Designing a nanobody against a SnoaL-like domain-containing protein

The target is a SnoaL-like domain-containing protein, and the sequence used here may represent just one domain of it. Its site combines parts of helices and strands with neighboring loops, offering hydrophobic side chains, charged groups and exposed backbone.

Target sequence: MTPKEILCQWVDAFNNADVETISELYDDNAINHQVANEPVIGKEAIKKMFEQDFSFPEMVCIVENIFEDGQWAILEWRAPLGLRGCGFFQIVNNKIIFQRGYWDKLSFLKQHNLPIE

Starting nanobody sequence: EVQLVESGGGLVQPGGSLRLSCAASGFIISKYSMSWVRQAPGKGLEWIGRIIKKGRIKYNPSLKSLVTISRDNSKNTLYLQMNSLRAEDTATYYCARLGWKDDRSDFIWGQGTTVTVSS

Folding the sequences together gives this model.
């Protein structure tokens, strides 16, 4: 499967809040680093992260663009409430071995009506 | 043509109940993730809950005891039952569909139906 095909499966599982399916896309030793937070290391820790995230109904990934370069798939995404970001997924042997996500903390605060100052 | 039409809004007293409907046309609702979302005057959007393709329902934890989402596939209609309504539940209520189209998300909103909770 191509990295883009794996990423499309990831997005479908994410949008169905399917913890089992999405966690199985990760290598046992995968790293998921959302840069606003500490890296999450290992498939089991990543699974626990998704269990927490999917407790919220607004955890929806709206795809803006998907790019592919070698072993990498790149996702430009939007959340329904206005948060935007991108994610870099490195795919080896049909598994995500490394993921790094960039999203704006200030946009998150504004989306949830939290004070910035 | 894909359309979502909300109805059932209106004026209701505090403590009252109301059932909203979202009639879908142009697609089969059981094949998509469907959501209820609301927007109070001057506020941002607030997700109420979502029924995903496999039929599981995820609720906003702060609203879980007050709302019930259901669907009637024979009428292609999504419902939101609201109980014990408070003034803070005054809002425009929308239903929404998330789907895929050619590697892009296909996110569709209805027009909304307004609920006013006032004594």
């Amino acid at each position: 499967m191509t990295p883009k095909e794996i990423l499309c499966q990831w997005v479908d599982a994410f949008n169905n809040a399917d913890v089992e399916t999405i966690s199985e896309l990760y290598d046992d030793n995968a790293i998921n680093h959302q840069v606003a937070n500490e890296p999450v290391i290992g498939k089991e820790a990543i699974k626990k992260m998704f269990e927490q995230d999917f407790s919220f109904p607004e955890m929806v990934c709206i795809v803006e663009n998907i790019f592919e370069d070698g072993q990498w798939a790149i996702l430009e995404w939007r959340a329904p409430l206005g948060l935007r970001g991108c994610g870099f997924f490195q795919i080896v042997n049909n598994k995500i071995i490394f993921q790094r996500g960039y999203w704006d903390k200030l946009s998150f605060l504004k989306q949830h009506n939290l004070p910035i100052e | 043509e894909v359309q979502l039409v909300e109805s059932g809004g209106g004026l209701v007293q505090p403590g009252g109940s109301l059932r909203l409907s979202c009639a879908a046309s142009g697609f089969i609702i059981s094949k998509y993730s469907m959501s209820w979302v609301r927007q109070a005057p001057g506020k941002g959007l607030e997700w109420i809950g979502r029924i995903i393709k496999k039929g599981r329902i995820k609720y906003n934890p702060s609203l879980k005891s007050l709302v019930t989402i259901s669907r009637d596939n024979s009428k292609n209609t999504l419902y939101l039952q609201m109980n014990s309504l408070r003034a803070e539940d005054t809002a425009t209520y929308y239903c929404a569909r998330l789907g895929w189209k050619d590697d892009r998300s296909d996110f569709i909103w209805g027009q909304g139906t307004t609920v006013t909770v006032s004594s």

All structures and outcomes here are computed predictions, plausible but untested by experiment. Residues are numbered sequentially along each chain, without an antibody numbering scheme, and CDR1, CDR2 and CDR3 are the binder's variable loops. Each candidate is made from the running best, initially the starting nanobody, and compared with it.

What happens with lysine in place of Arg56 in the binder's CDR2? The candidate ranks about the same, so arginine stays. Arginine hydrogen bonds to the backbone of target Asn16 and Ala17, whereas lysine finds no lasting partner. New contacts elsewhere may compensate: binder Lys58 bonds to the backbone of target Phe54, and binder Trp100 and Phe107 meet target Cys8 and Pro80, respectively.

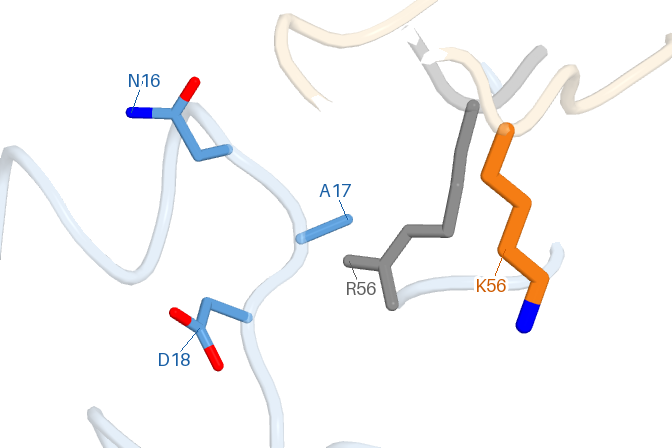
Lysine (orange) in place of Arg56 (gray), with target Asn16, Ala17 and Asp18 in blue. Throughout, dashed lines are the polar contacts of just the one model drawn; the description keeps to bonds found in a majority of the models.

How does the binder fare with methionine in place of Arg50 in CDR2 and tyrosine in place of Leu98 in CDR3? It ranks worse and cannot be placed reliably on the target. Arg50 hydrogen bonds to the backbone of target Asn15 and Met59, which methionine's side chain cannot do. Leu98 rests against target Asn15 and Val60, where tyrosine may be too bulky. Either substitution could be responsible.

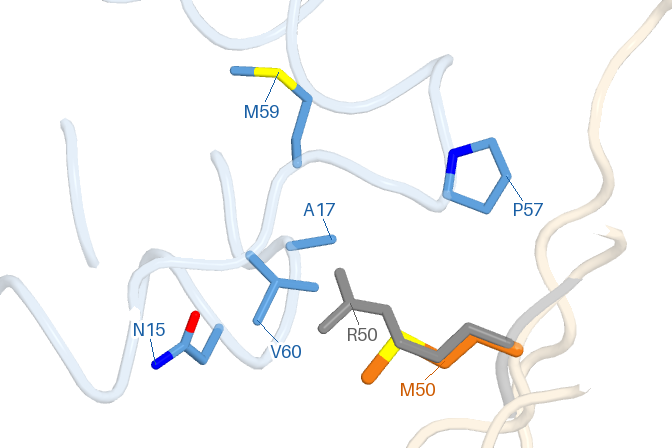
Methionine in place of Arg50, overlaid on the earlier pose with target Asn15, Pro57, Met59 and Val60.

What comes of threonine in place of Ser33 in the binder's CDR1? The ranking is worse, and the binding pose is uncertain. Serine only grazes target Asn15, and threonine keeps its hydroxyl while adding a methyl branch. So faint a contact does not explain the decline.

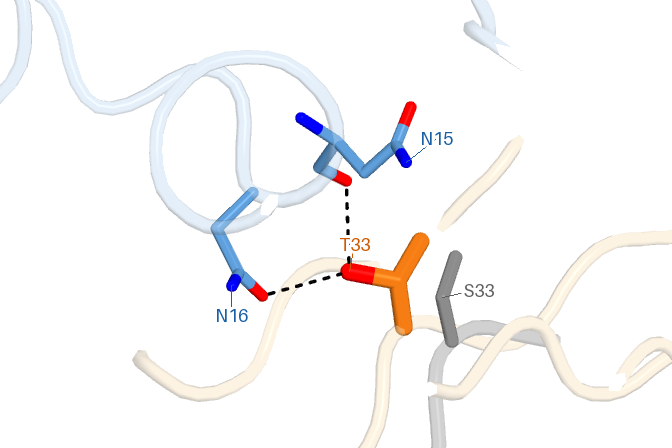
Threonine in place of Ser33, beside target Asn15 and Asn16.

Where does alanine in place of Ile52 leave the binder? This CDR2 candidate ranks worse. Isoleucine lies against target Asn16, while the alanine version has no dependable pose. A lone methyl group probably covers too little of that asparagine.

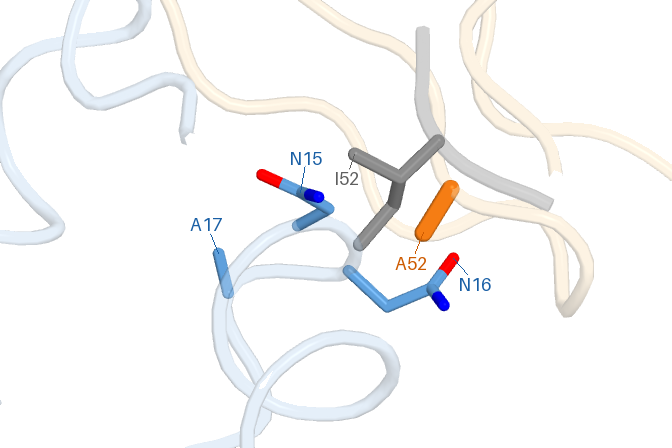
Alanine in place of Ile52, near target Asn15, Asn16 and Ala17.

What if the binder has valine in place of Ile52 and, in CDR3, glycine in place of Asp103? The candidate ranks better and becomes the running best. Valine preserves the packing against target Asn16. Glycine gives up aspartate's salt bridge to target Lys4 and only brushes target Cys8, Val63 and Ile66, while binder Phe107 gains contact with target Pro80. Glycine's flexibility may help CDR3 settle, but neither substitution can be credited alone.

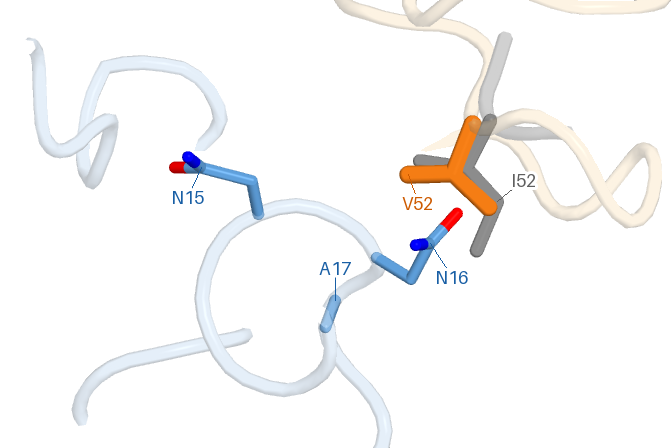
Valine in place of Ile52, near target Asn15, Asn16 and Ala17.

How does leucine in place of Trp100, in the binder's CDR3, compare? It ranks worse, with no clear placement on the target. Tryptophan spreads across target Cys8, Val11, Asp12 and Val63. Leucine is also hydrophobic but is smaller and lacks a flat ring, suggesting that hydrophobicity alone is not enough here.

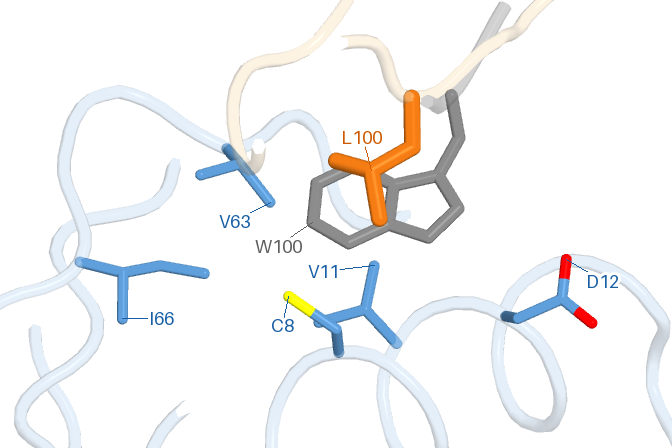
Leucine in place of Trp100, with target Cys8, Val11, Asp12 and Val63.

What follows from tyrosine in place of Ser33 together with asparagine in place of Gly103? The binder ranks far worse, and its pose is unresolved. Both original residues touch the target only lightly, serine at Asn15 and glycine at Cys8, Val63 and Ile66. The ring might crowd the interface, or asparagine might restrict CDR3, but the contacts do not settle the cause.

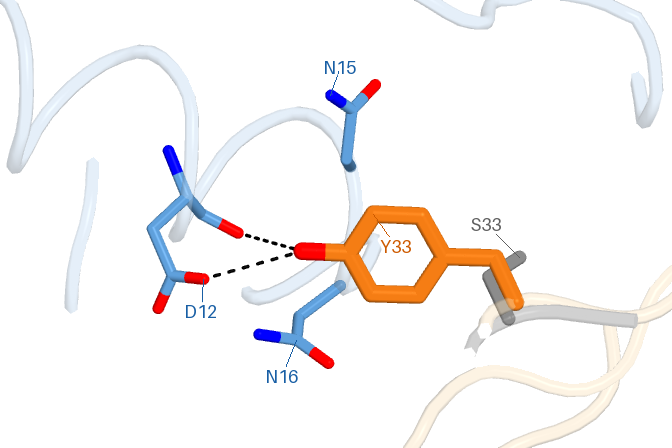
Tyrosine in place of Ser33, with target Asp12, Asn15 and Asn16.

How does the binder respond to phenylalanine in place of Tyr59 in CDR2 and isoleucine in place of Ser105 in CDR3? A far worse ranking results, without a trustworthy pose. Tyr59 merely skims target Ser55 and Pro57, but Ser105 nestles against target Ile62 and Val63 and hydrogen bonds to the latter's backbone. Trading that small hydroxyl side chain for a bulky hydrocarbon is the likelier problem, although the pair leaves this unproven.

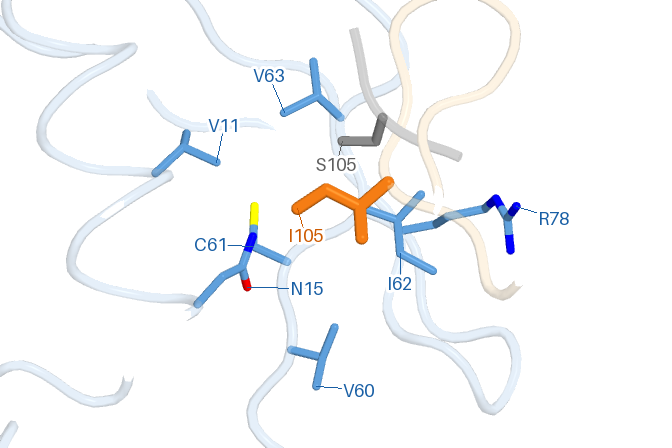
Isoleucine in place of Ser105, overlaid on the earlier pose with target Cys61, Ile62 and Val63.

What is the effect of glutamine in place of Leu98 and tyrosine in place of Phe107, both in the binder's CDR3? The candidate ranks far worse, and no convincing complex emerges. Leucine contacts target Asn15 and Val60, and phenylalanine covers target Ile62 and Pro80. Both substitutions bring polar groups to a mostly hydrophobic surface, where burying them is probably costly. Their separate effects are unknown.

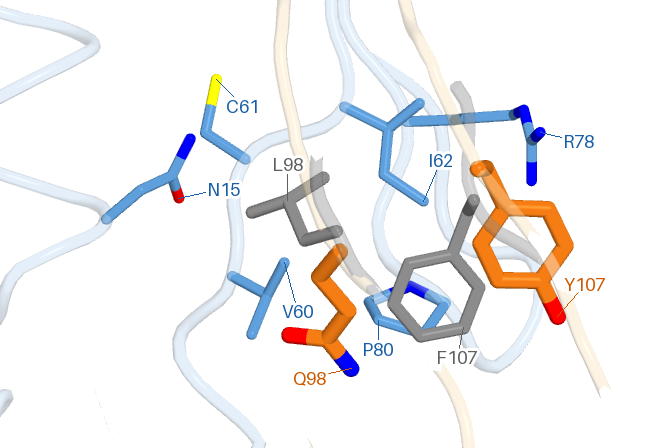
Glutamine in place of Leu98 and tyrosine in place of Phe107, overlaid on the earlier pose with target Asn15, Val60, Ile62 and Pro80.

What does isoleucine in place of Lys58 do in the binder's CDR2? It ranks far better and is carried forward. Lysine packs only against target Pro57, whereas isoleucine lies along target Ser55, Phe56 and Pro57. A branched, uncharged side chain appears to fit this stretch more closely. Meanwhile, binder Arg56 trades its backbone partner at target Asn16 for Phe54, and binder Phe107 loses contact with target Pro80.

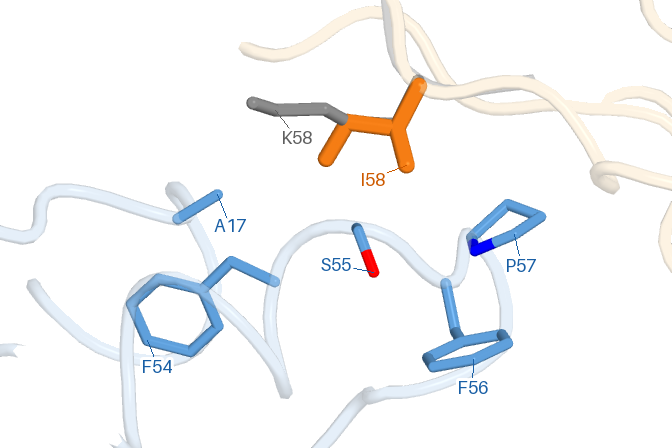
Isoleucine in place of Lys58, alongside target Phe54, Ser55, Phe56 and Pro57.

How does histidine in place of Val52 affect the binder? The candidate ranks far worse, leaving its position on the target in doubt. Valine sits against target Asn16, and histidine's larger, polar ring may not fit there. Taken with the alanine result, this suggests a preference for a medium-sized aliphatic side chain.

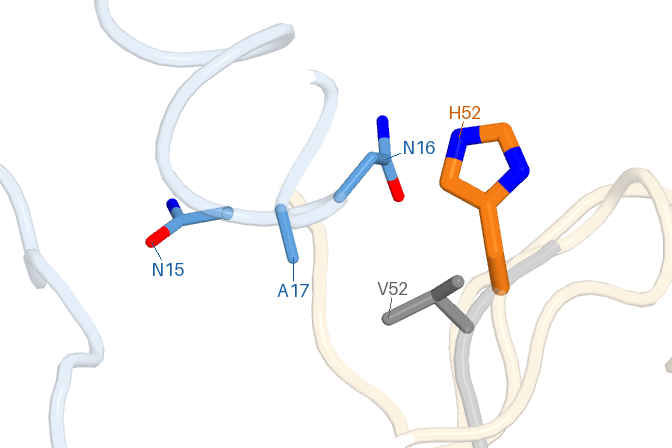
Histidine in place of Val52, near target Asn15, Asn16 and Ala17.

What happens when the binder carries leucine in place of both Ser33 and Ile58? It ranks worse. Leu33 makes fuller contact with target Asn15 than serine does, while Leu58 keeps target Pro57 but exchanges Ser55 and Phe56 for Ala17. Binder Arg56 shifts from target Phe54 back to Asn16, binder Arg50 stops packing against target Pro57, and binder Phe107 regains target Pro80. The altered CDR2 fit may outweigh the gains, though Leu33 could also contribute to the decline.

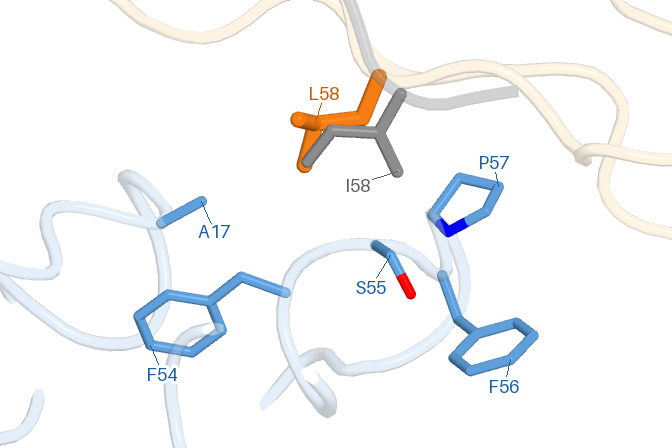
Leucine in place of Ile58, with target Ala17, Ser55, Phe56 and Pro57.

Where does the binder stand with tyrosine in place of Arg50? It ranks far worse and lacks a credible pose. In the running best, arginine hydrogen bonds to the backbone of target Asn15, Pro57 and Met59 and leans on target Pro57 and Val60. Its forked tip can donate to several carbonyl oxygens at once, an arrangement that tyrosine's single hydroxyl is unlikely to replace.

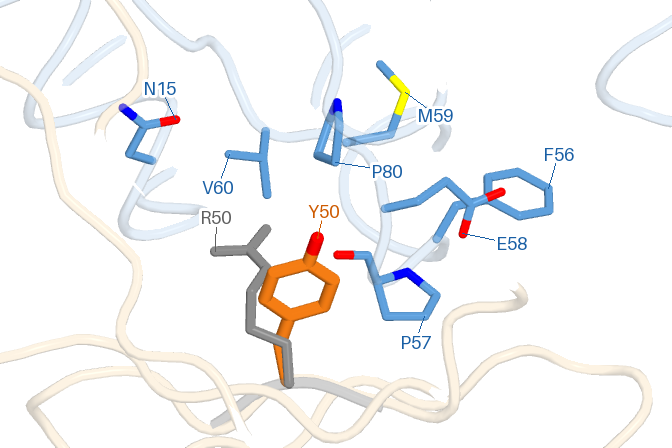
Tyrosine in place of Arg50, overlaid on the earlier pose with target Asn15, Pro57, Met59 and Val60.

Now that the binder has Ile58, what comes of lysine in place of Arg56? The ranking is essentially unchanged, and the running best keeps arginine. Lysine retains the hydrogen bond to the backbone of target Ala17 but not the one to Phe54, which therefore seems dispensable.

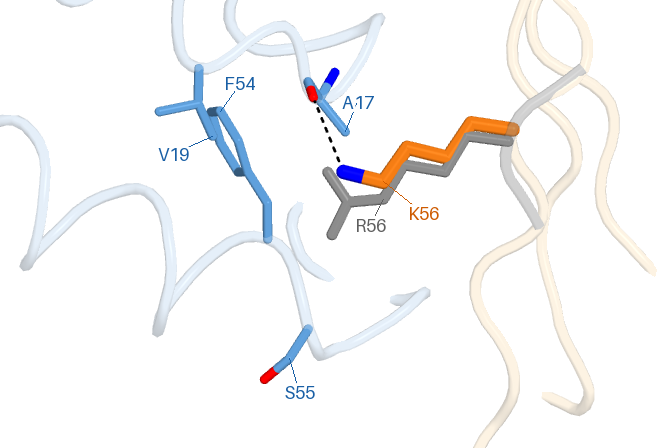
Lysine in place of Arg56, with target Ala17, Val19, Phe54 and Ser55.

How does the binder fare with tyrosine in place of Trp100? This candidate ranks better and takes over as the running best. Tryptophan covers target Cys8, Val11 and Val63, while tyrosine just grazes target Asn15. Elsewhere, binder Asp106 gains a salt bridge to target Arg78, and binder Ile58 reaches target Phe54. Binder Ser105 loses its packing against target Ile62 but adds a backbone-to-backbone hydrogen bond with target Val63. The benefit may be indirect, with the smaller aromatic ring letting the interface readjust.

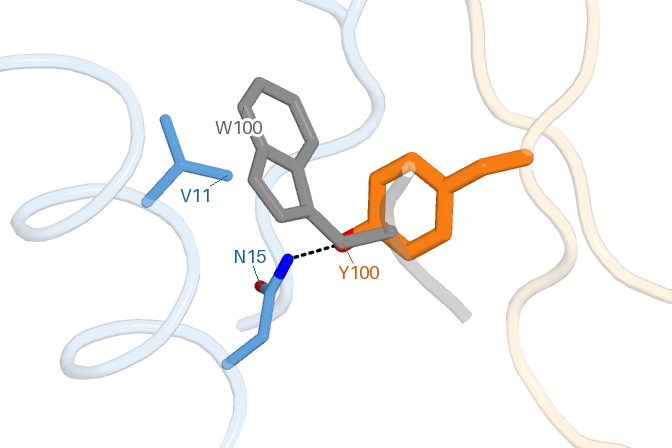
Tyrosine in place of Trp100, with the two binders overlaid beside target Val11 and Asn15.

What results from asparagine in place of Lys53 in the binder's CDR2? The ranking is far worse. Lysine forms a salt bridge with target Asp12 and rests on target Asn16. The shorter, neutral asparagine hydrogen bonds to Asn16 but loses the charge pairing, a likely cause of the drop. The contacts gained with Tyr100 also disappear, and new packing of binder Leu45 on target Leu81 and binder Tyr100 on target Cys8 and Val11 does not make up the difference.

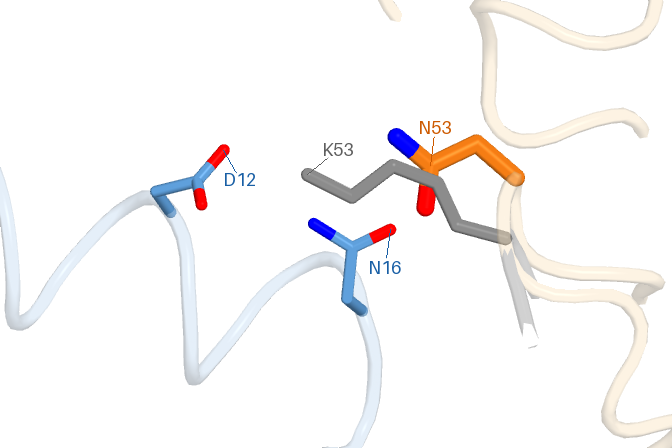
Asparagine in place of Lys53, beside target Asp12 and Asn16.

What does threonine in place of Ser105 do to the binder? It ranks worse, so serine stays. Threonine hydrogen bonds to the backbone of target Cys61 and Val63 and touches target Ile62, but the backbone-to-backbone bond with Val63 is gone. Binder Ile58 also loses target Phe54. The extra methyl may nudge CDR3 out of alignment with the target strand.

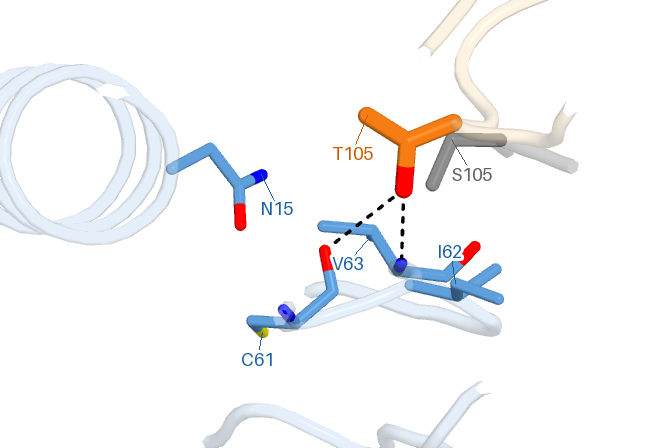
Threonine in place of Ser105, with target Asn15, Cys61, Ile62 and Val63.

The best design overall has valine in place of Ile52, isoleucine in place of Lys58, tyrosine in place of Trp100 and glycine in place of Asp103. It ranks far better than the starting nanobody, and its interface is predicted with confidence.

Final nanobody sequence: EVQLVESGGGLVQPGGSLRLSCAASGFIISKYSMSWVRQAPGKGLEWIGRIVKKGRIIYNPSLKSLVTISRDNSKNTLYLQMNSLRAEDTATYYCARLGYKDGRSDFIWGQGTTVTVSS

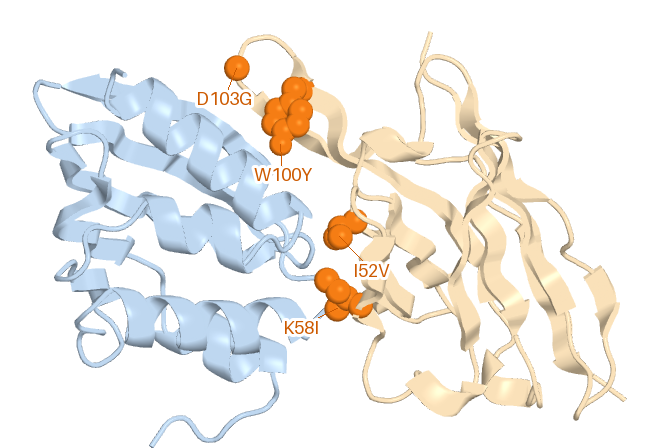
The whole final complex, with the target in pale blue, the binder in pale orange and side chains that differ from the start as orange spheres.

In the binder's CDR2, the predictions favor Arg50 for bonding to the backbone of target Asn15, Pro57 and Met59, and Lys53 for pairing with target Asp12. They also favor branched hydrophobic side chains: valine or isoleucine at position 52 against target Asn16, and isoleucine at 58 along target Phe54 to Pro57. Binder position 56 accepts arginine or lysine. The binder's framework Trp47 covers target Pro57, Glu58, Pro80 and Leu81, though no candidate tests it.

In CDR3, the predictions favor an aromatic residue at position 100, preferably tyrosine, and a small serine at 105 to pair with the backbone of target Val63. Hydrophobic Leu98 and Phe107 over the target's Val60, Ile62 and Pro80 patch also appear preferred, as does glycine at binder position 103, although that evidence comes from paired substitutions. Binder Arg104 and Asp106 add modelled salt bridges to target Glu64 and Arg78, respectively.

The predictions argue against removing the binder's positive side chains at 50 or 53, and against alanine or histidine at 52, leucine at 100 and threonine at 105. Every candidate that replaces binder Ser33 also ranks worse, and polar groups facing the target's hydrophobic patch are probably best avoided.